User: The target is an RNA polymerase sigma factor from Bacteroidales.

Target sequence: MKVDGHLLIDLKNGDEKAFETLFWKYNEHVYHFIYSLLYEKSMAEDLTQNVFLKIWEKHETIDVEQNFDAYLFTIARNLVYKETENRLLSEKLTESLQRQLSDADSLTEERIDAESLREYINSLIEELPPSRREIFRLSRHEHLSYREIAERLSISEKTVETQVNRALRFLRDRLSSDGFLRVISLFL

Starting binder: PTEEERRTARFLRELGEYIARQIEIFEKSLAEYSGYFGEEEKERLRLVFWARLAQDVASKVLDHFL

Backbone model:
């Protein structure tokens, strides 16, 4: 994408029409870049707007001699990093995923054994501390309400809620970390 | 095959298609915008992509099986 140097000079001087022109030229490209990383329309729309708000807030500091595309997408990247900074896979795991998937022709073939995945999830449940596991099974396998579990085990409903939430967090964290390679490999 | 088994098979097929689609979208985006980032920055974008995909897939799997 190419930007007229006059347009950037006008933006630096606070010209609202220059800003509007840049917004319409770039907004869809910024959105698609962010969406490709976040998978969520509402968040991608919000961050796209924030990119352009930052451009406008800092218009006086724009370097008209530097590549504007690089500046723009650096802002977009940094907002994505801020949104995601607490949830990264290890570099080793990421390299392994990229290597395995670059060799795959398609992930759309149905090669996964549903029983294998169910057994894996059950094995994660077995790793829960004994009392948390009991509470979790009463909730998910026996379908007791939190009140019913609290009465049966003589504990508060708040304790039941906390233990179920901790169990779900553990399962999610394992399935999205070391367990993710196991999930992906079922499609290879 | 039971109705539950049919629903799970459909879920897994759709999950595989979803994963493949997200990888394709990301790889096209990275290729299109790769000129704006050095290799270190591109690698960090890959870490972000995989972490988000793993979280999304984990949630979908747990929603189906739990």
């Amino acid at each position: 994408m190419k930007v007229d140097g006059h347009l950037l000079i006008d933006l630096k001087n606070g010209d609202e029409k220059a800003f509007e022109t840049l917004f319409w030229k770039y907004n869809e490209h910024v959105y698609h870049f962010i969406y490709s990383l976040l998978y969520e329309k509402s968040m991608a729309e919000d961050l796209t707007q924030n990119v352009f708000l930052k451009i406008w807030e800092k218009h006086e500091t724009i370097d008209v001699e530097q590549n504007f595309d690089a500046y723009l997408f650096t802002i977009a990247r940094n907002l994505v990093y801020k949104e995601t900074e607490n949830r990264l896979l290890s570099e080793k795991l990421t390299e392994s995923l990229q290597r395995q998937l670059s060799d795959a022709d398609s992930l759309t073939e149905e090669r996964i054994d549903a029983e294998s995945l169910r057994e894996y999830i059950n094995s994660l449940i077995e790793e829960l501390p004994p009392s948390r596991r009991e509470i979790f099974r009463l909730s998910r396998h026996e379908h007791l309400s939190y009140r019913e579990i609290a009465e049966r085990l003589s504990i508060s409903e708040k304790t039941v809620e906390t233990q179920v939430n901790r169990a779900l967090r553990f399962l999610r964290d394992r399935l999205s970390s070391d367990g993710f390679l196991r999930v992906i490999s079922l499609f290879l | 095959p039971t109705e539950e088994e049919r629903r799970t098979a459909r879920f897994l097929r759709e999950l595989g298609e979803y994963i493949a689609r997200q990888i394709e979208i990301f790889e096209k985006s990275l290729a299109e915008y790769s000129g704006y980032f050095g290799e270190e920055e591109k690698e960090r974008l890959r870490l972000v992509f995989w972490a988000r995909l793993a979280q999304d897939v984990a949630s979908k799997v747990l929603d189906h099986f739990l």

Expert: Every structure and binding outcome here is predicted, and none is measured.

User: What does F65L+L66D do to the binder?

Expert: It underperforms the starting design in silico. Asp66 trades contact with the target's Phe136 for a salt bridge to Arg140, while the smaller Leu65 keeps Ile121 but loses Leu117 and Arg118. The new charge pair may not repay the lost hydrophobic contact.

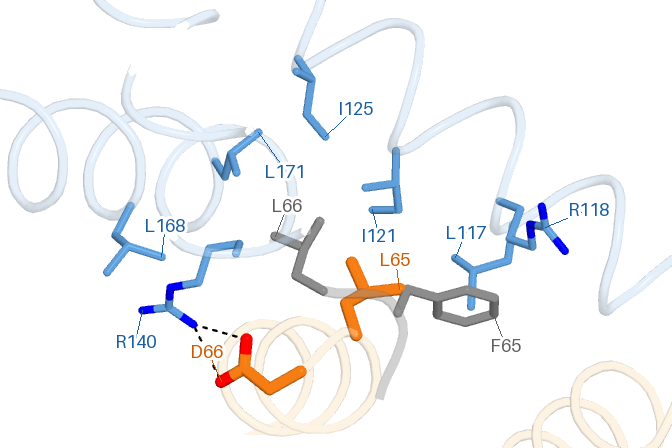
F65L+L66D near target Leu117, Ile121 and Arg140, with old side chains gray, new ones orange and target residues blue. These views use one predicted model apiece and draw its polar contacts as dashes; a bond that most other predictions lack is treated as absent in the text.

User: And E41D+R44H+L47Y+V61H?

Expert: It ranks far lower. The original residues meet the target's Arg77, Tyr81, Glu91, Thr94 and Leu117, but the variant has no reliable placement, so contacts cannot identify the cause.

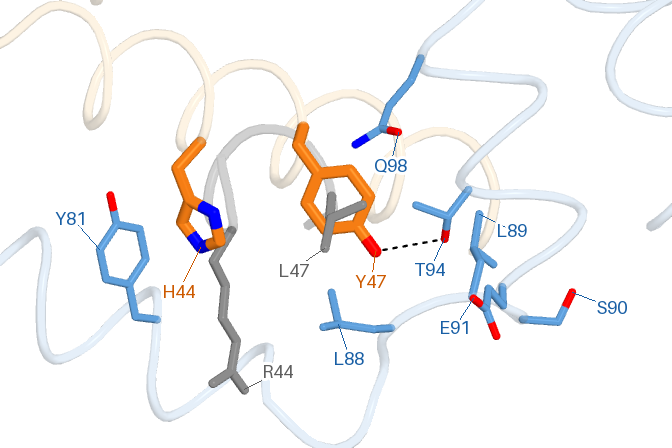
R44H and L47Y near target Tyr81, Glu91 and Thr94.

User: What about I25A+Y36A+L47M+V61M?

Expert: The ranking holds about level, so the start remains the current lead. The alanines give up most contact with the target's Ser36 and a hydrogen bond to Asp69. The flexible methionines add target Leu88, Ser90 and Val183, perhaps compensating.

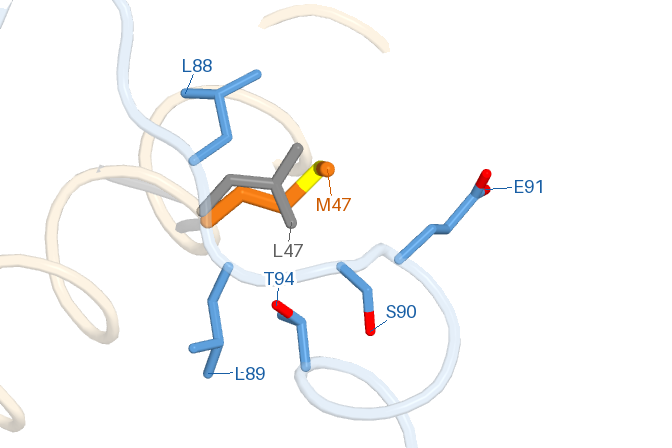
L47M beside target Leu88, Glu91 and Thr94.

User: How does F37V+E41K fare?

Expert: It ranks about the same and is not kept. The binder shifts, losing Phe37's contacts with the target's Phe33, Phe73 and Arg77, and Glu41's salt bridge to Arg77. New contacts with target Ser176 and Val183 may offset this.

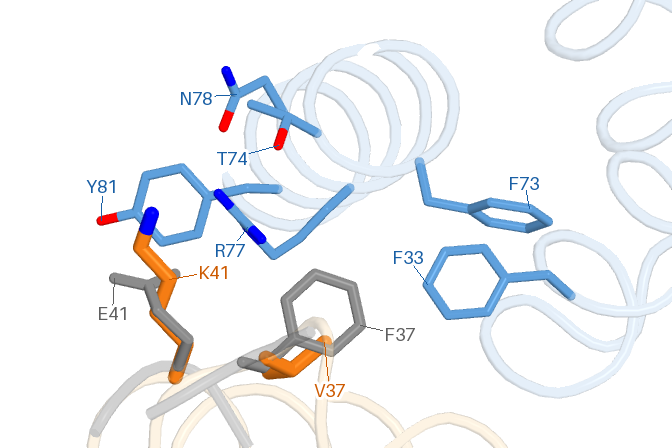
F37V+E41K near target Phe33, Phe73 and Arg77.

User: And Y33N+L47D?

Expert: Again the ranking hardly moves, and the start stays. Asn33 loses the tyrosine's hydrogen bonds to the target's His29 and most of its aromatic contact, while Asp47 leaves target Glu91 and Thr94. The contacts don't explain why this costs so little.

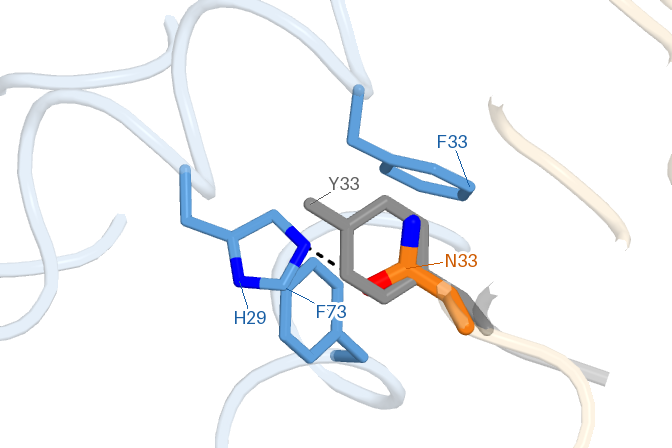
Y33N near target His29, Phe33 and Phe73.

User: What comes of F26Y+S29G+L47R+A51Y?

Expert: This step outperforms the start in silico and becomes the current lead. Unlike leucine, Arg47 can form a salt bridge with the target's Glu91, and it also hydrogen-bonds to Leu89's backbone. Tyr51 spreads along target Arg87, Leu88 and Leu89, where alanine reached only Leu88. Tyr26 retains target Leu37, and Gly29 gives up a hydrogen bond to Ser36. A closer fit to the target's loop plausibly helps, though no mutation is isolated.

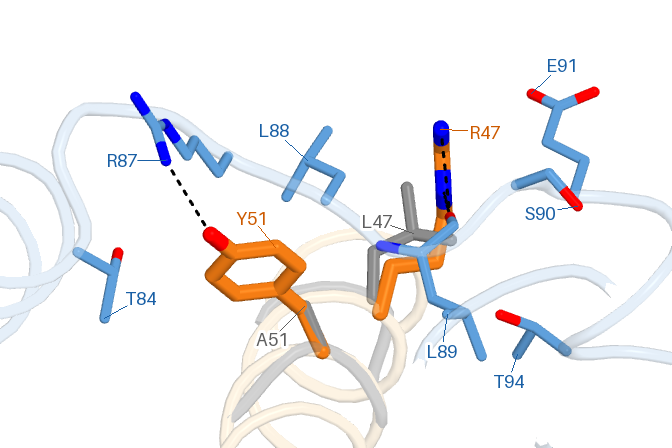
L47R and A51Y against target Arg87, Leu88, Leu89 and Glu91.

User: What does G16L+E43Y do?

Expert: It falls far below the current lead, with no dependable bound structure. Gly16 only grazed the target's Phe187, and Glu43 sat near the like-charged Glu91. Any relief of that repulsion may be outweighed by the added bulk.

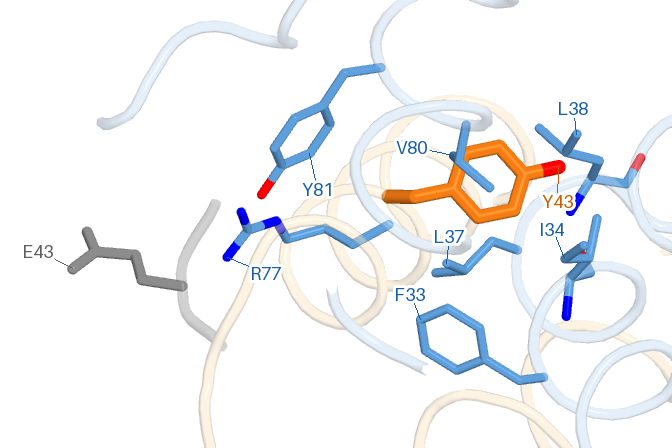
E43Y laid onto the earlier design's pose, with target Phe33, Leu37, Arg77 and Tyr81.

User: And L12M+I23H?

Expert: It roughly ties with the current lead, which stays. Met12 preserves leucine's contacts with the target's Ile112, Ala114 and Phe187 and adds Leu117. His23 rests against target Leu101, as isoleucine did.

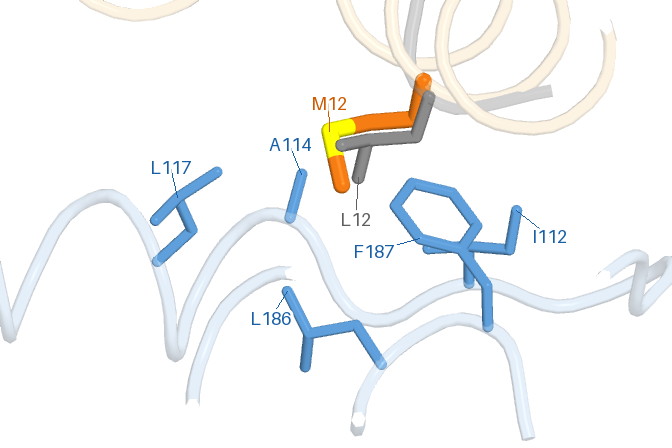
L12M among target Ile112, Ala114, Leu117 and Phe187.

User: What about L12M+G16F+L53W?

Expert: That ranks far lower. Phe16 finds no stable partner, Trp53 loses leucine's contact with the target's Phe180 and backbone hydrogen bond to Tyr39, and Met12 slips off target Ile112 and Phe187. Since L12M was tolerated before, the large rings are the likelier problem.

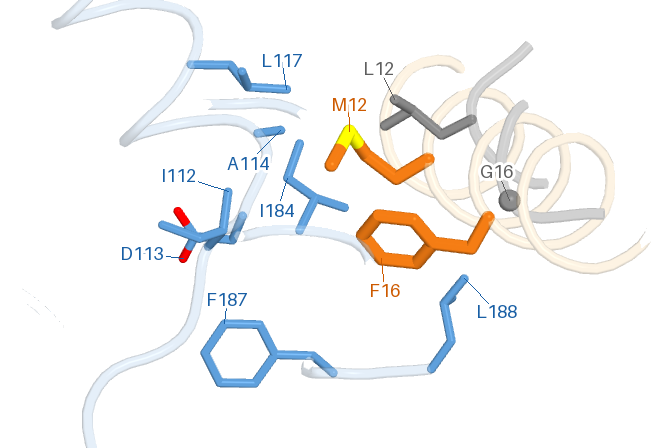
L12M and G16F near target Ala114, Leu117 and Phe187.

User: How does E43V+R47M+Y51V compare?

Expert: It underperforms in silico. Met47 abandons the target's Glu91 and Leu89 for Gln98, Val51 keeps only Leu89, and Val43 makes no lasting contact. This supports the inference that the binder's Arg47 and Tyr51 help hold the loop.

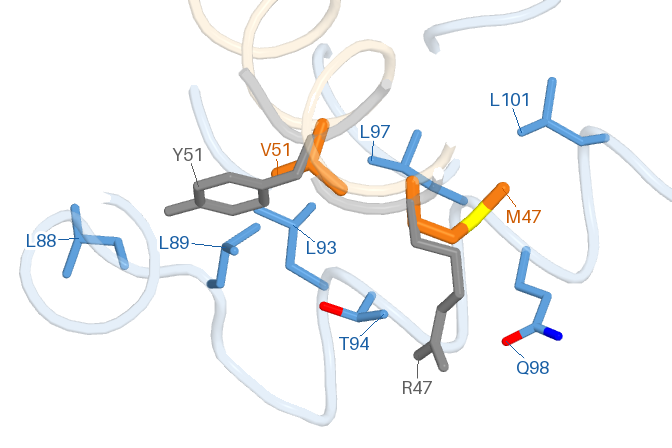
R47M and Y51V near target Leu88, Leu89 and Gln98.

User: And A54S+F65K?

Expert: The pair ranks higher and is carried forward. Ser54 keeps alanine's contacts with the target's Ser176 and Phe180 and adds a hydrogen bond to Ser176's backbone, a polar link for little extra bulk. Lys65 lies against target Arg140, leaving phenylalanine's site by Leu117, Arg118 and Ile121. Either mutation could be responsible.

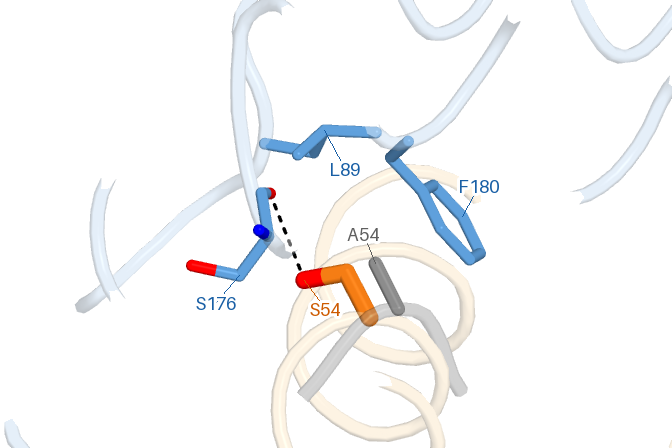
A54S beside target Ser176 and Phe180.

User: What happens with L45M+R46F+F49S?

Expert: The design drops far down the ranking. Met45 adds the target's Arg77, Phe46 moves from Thr94 and Gln98 to Leu101, and Ser49 gains hydrogen bonds to Ser36 and Tyr39. Those contacts don't explain the drop, though serine may cover target Leu37 less well than phenylalanine.

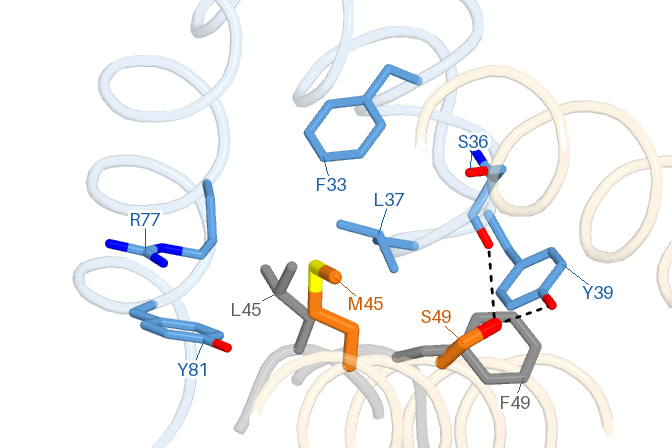
L45M and F49S near target Phe33, Leu37 and Tyr39.

User: And R21F+Y36F+L45F?

Expert: It underperforms badly in silico. None of the new phenylalanines holds onto the target. Hydrogen bonds to its Tyr39 and Asp69 disappear, as does Leu45's fit among target Phe33, Leu37 and Tyr81. Y36A was tolerated earlier, so losing the Asp69 bond alone seems an unlikely cause.

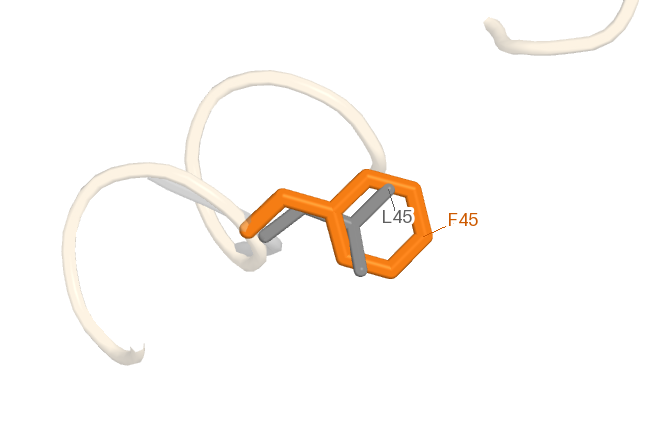
L45F with the old binder laid onto the new pose, and no target residue close enough to draw.

User: What does T8V+A20R+V48I give?

Expert: It outperforms the current lead in silico and replaces it. Ile48 keeps valine's contacts with the target's Tyr81 and Leu88 and reaches Val80 and Thr84, suggesting that the extra carbon fills spare room. Arg20 exchanges contact with target Leu107 for a hydrogen bond to Phe187's backbone. Val8, like threonine, only brushes the target. Their separate shares are unknown.

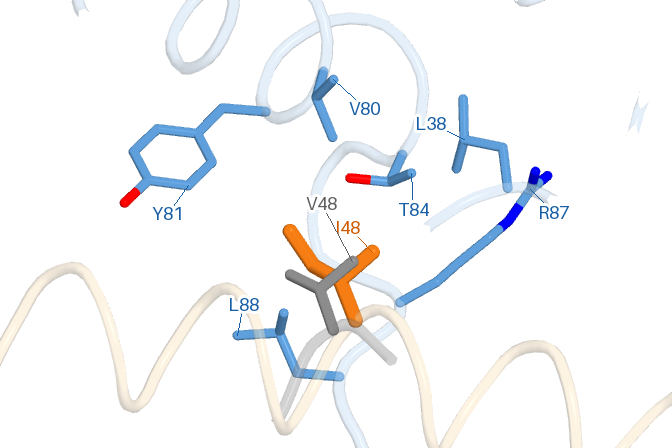
V48I among target Val80, Tyr81, Thr84 and Leu88.

User: How about G29V+E43K+L45F+L66M?

Expert: It ranks lower, despite new contacts. Val29 reaches the target's Phe33, Lys43 forms a salt bridge with Glu91, and Phe45 adds Arg77. Met66 stays near target Arg118 but lacks leucine's backbone hydrogen bond to it. The binder's Ile25 and Tyr26 also lose contacts, perhaps because larger side chains displace their helix.

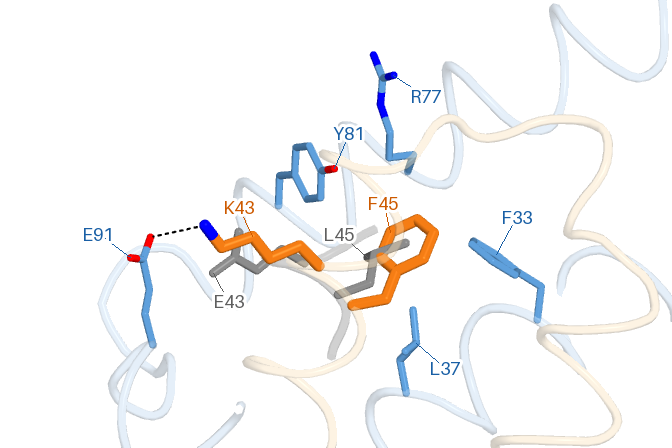
L45F and E43K near target Phe33, Arg77, Tyr81 and Glu91.

User: And I23E+E27L+F37L+L66I?

Expert: This step ranks far lower. Charged Glu23 nearly loses the target's hydrophobic Leu101, and Leu27 finds no partner. The binder's Leu37 lets go of target Phe33 and Phe73, while Ile66 loses Leu117 and the Arg118 hydrogen bond. F37V was tolerated, so losing that ring probably isn't the whole explanation.

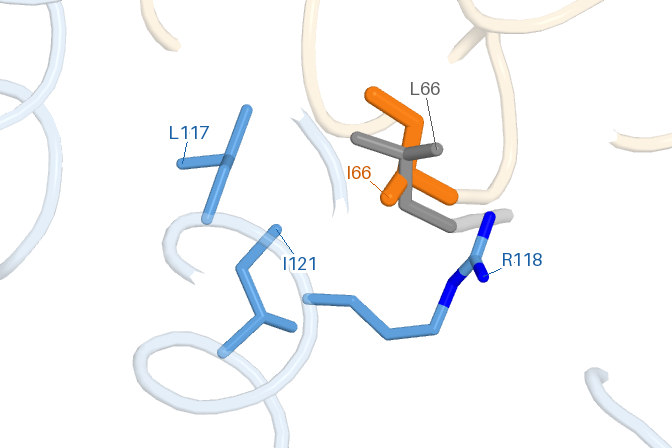
L66I near target Leu117, Arg118 and Ile121.

User: What about R46T+K65F+L66Q?

Expert: It underperforms by a wide margin in silico. The shorter Thr46 scarcely reaches the target's Gln98. Phe65 returns from target Arg140 to Leu117, Arg118 and Ile121, while Gln66 leaves that patch for Phe136. Phenylalanine evidently does not make up for the accompanying changes.

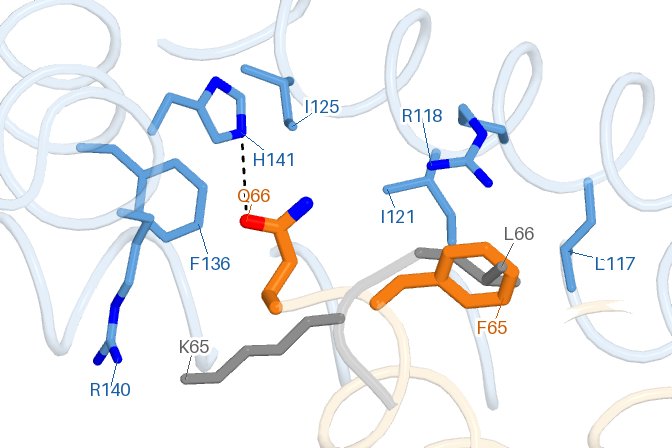
K65F and L66Q near target Leu117, Ile121 and Phe136, with the old binder laid onto the new pose.

User: Which design ranks highest overall?

Expert: The one combining F26Y+S29G+L47R+A51Y, A54S+F65K and T8V+A20R+V48I. It ranks far above the start, and its interface is predicted with confidence.

Final binder: PTEEERRVARFLRELGEYIRRQIEIYEKGLAEYSGYFGEEEKERLRRIFWYRLSQDVASKVLDHKL

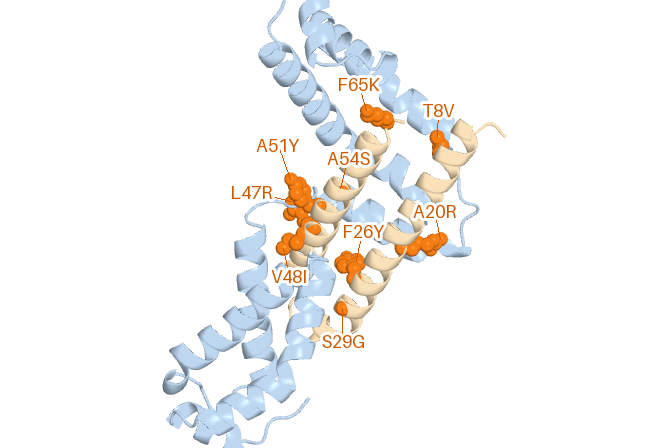
The final complex, with the target pale blue, the binder pale orange and side chains changed from the start as orange spheres.

User: What does this target want from a binder?

Expert: The predictions favor a hydrophobic interface supported by well-placed polar groups. On the binder's second helix, that means Leu45 and Ile48 around the target's Tyr81, positive Arg47 opposite Glu91, aromatic Tyr51 along the Arg87 to Leu89 loop, and small, polar Ser54 by Ser176. Binder Trp50 and Leu53 cover target Phe180. On the first helix, aliphatic residues at 12, 15 and 19 meet target Phe187, whose backbone accepts a hydrogen bond from Arg20. At the tail, the favored pairing is Lys65 by target Arg140 and Leu66 against Leu117 and Ile121.

The predictions tolerate smaller residues at binder positions 33 and 36. They disfavor designs that enlarge Gly16 or replace Leu45, Arg46 or Leu66, although those mutations always come with others. An added salt bridge is no guarantee of stronger predicted binding, especially when existing contacts are lost.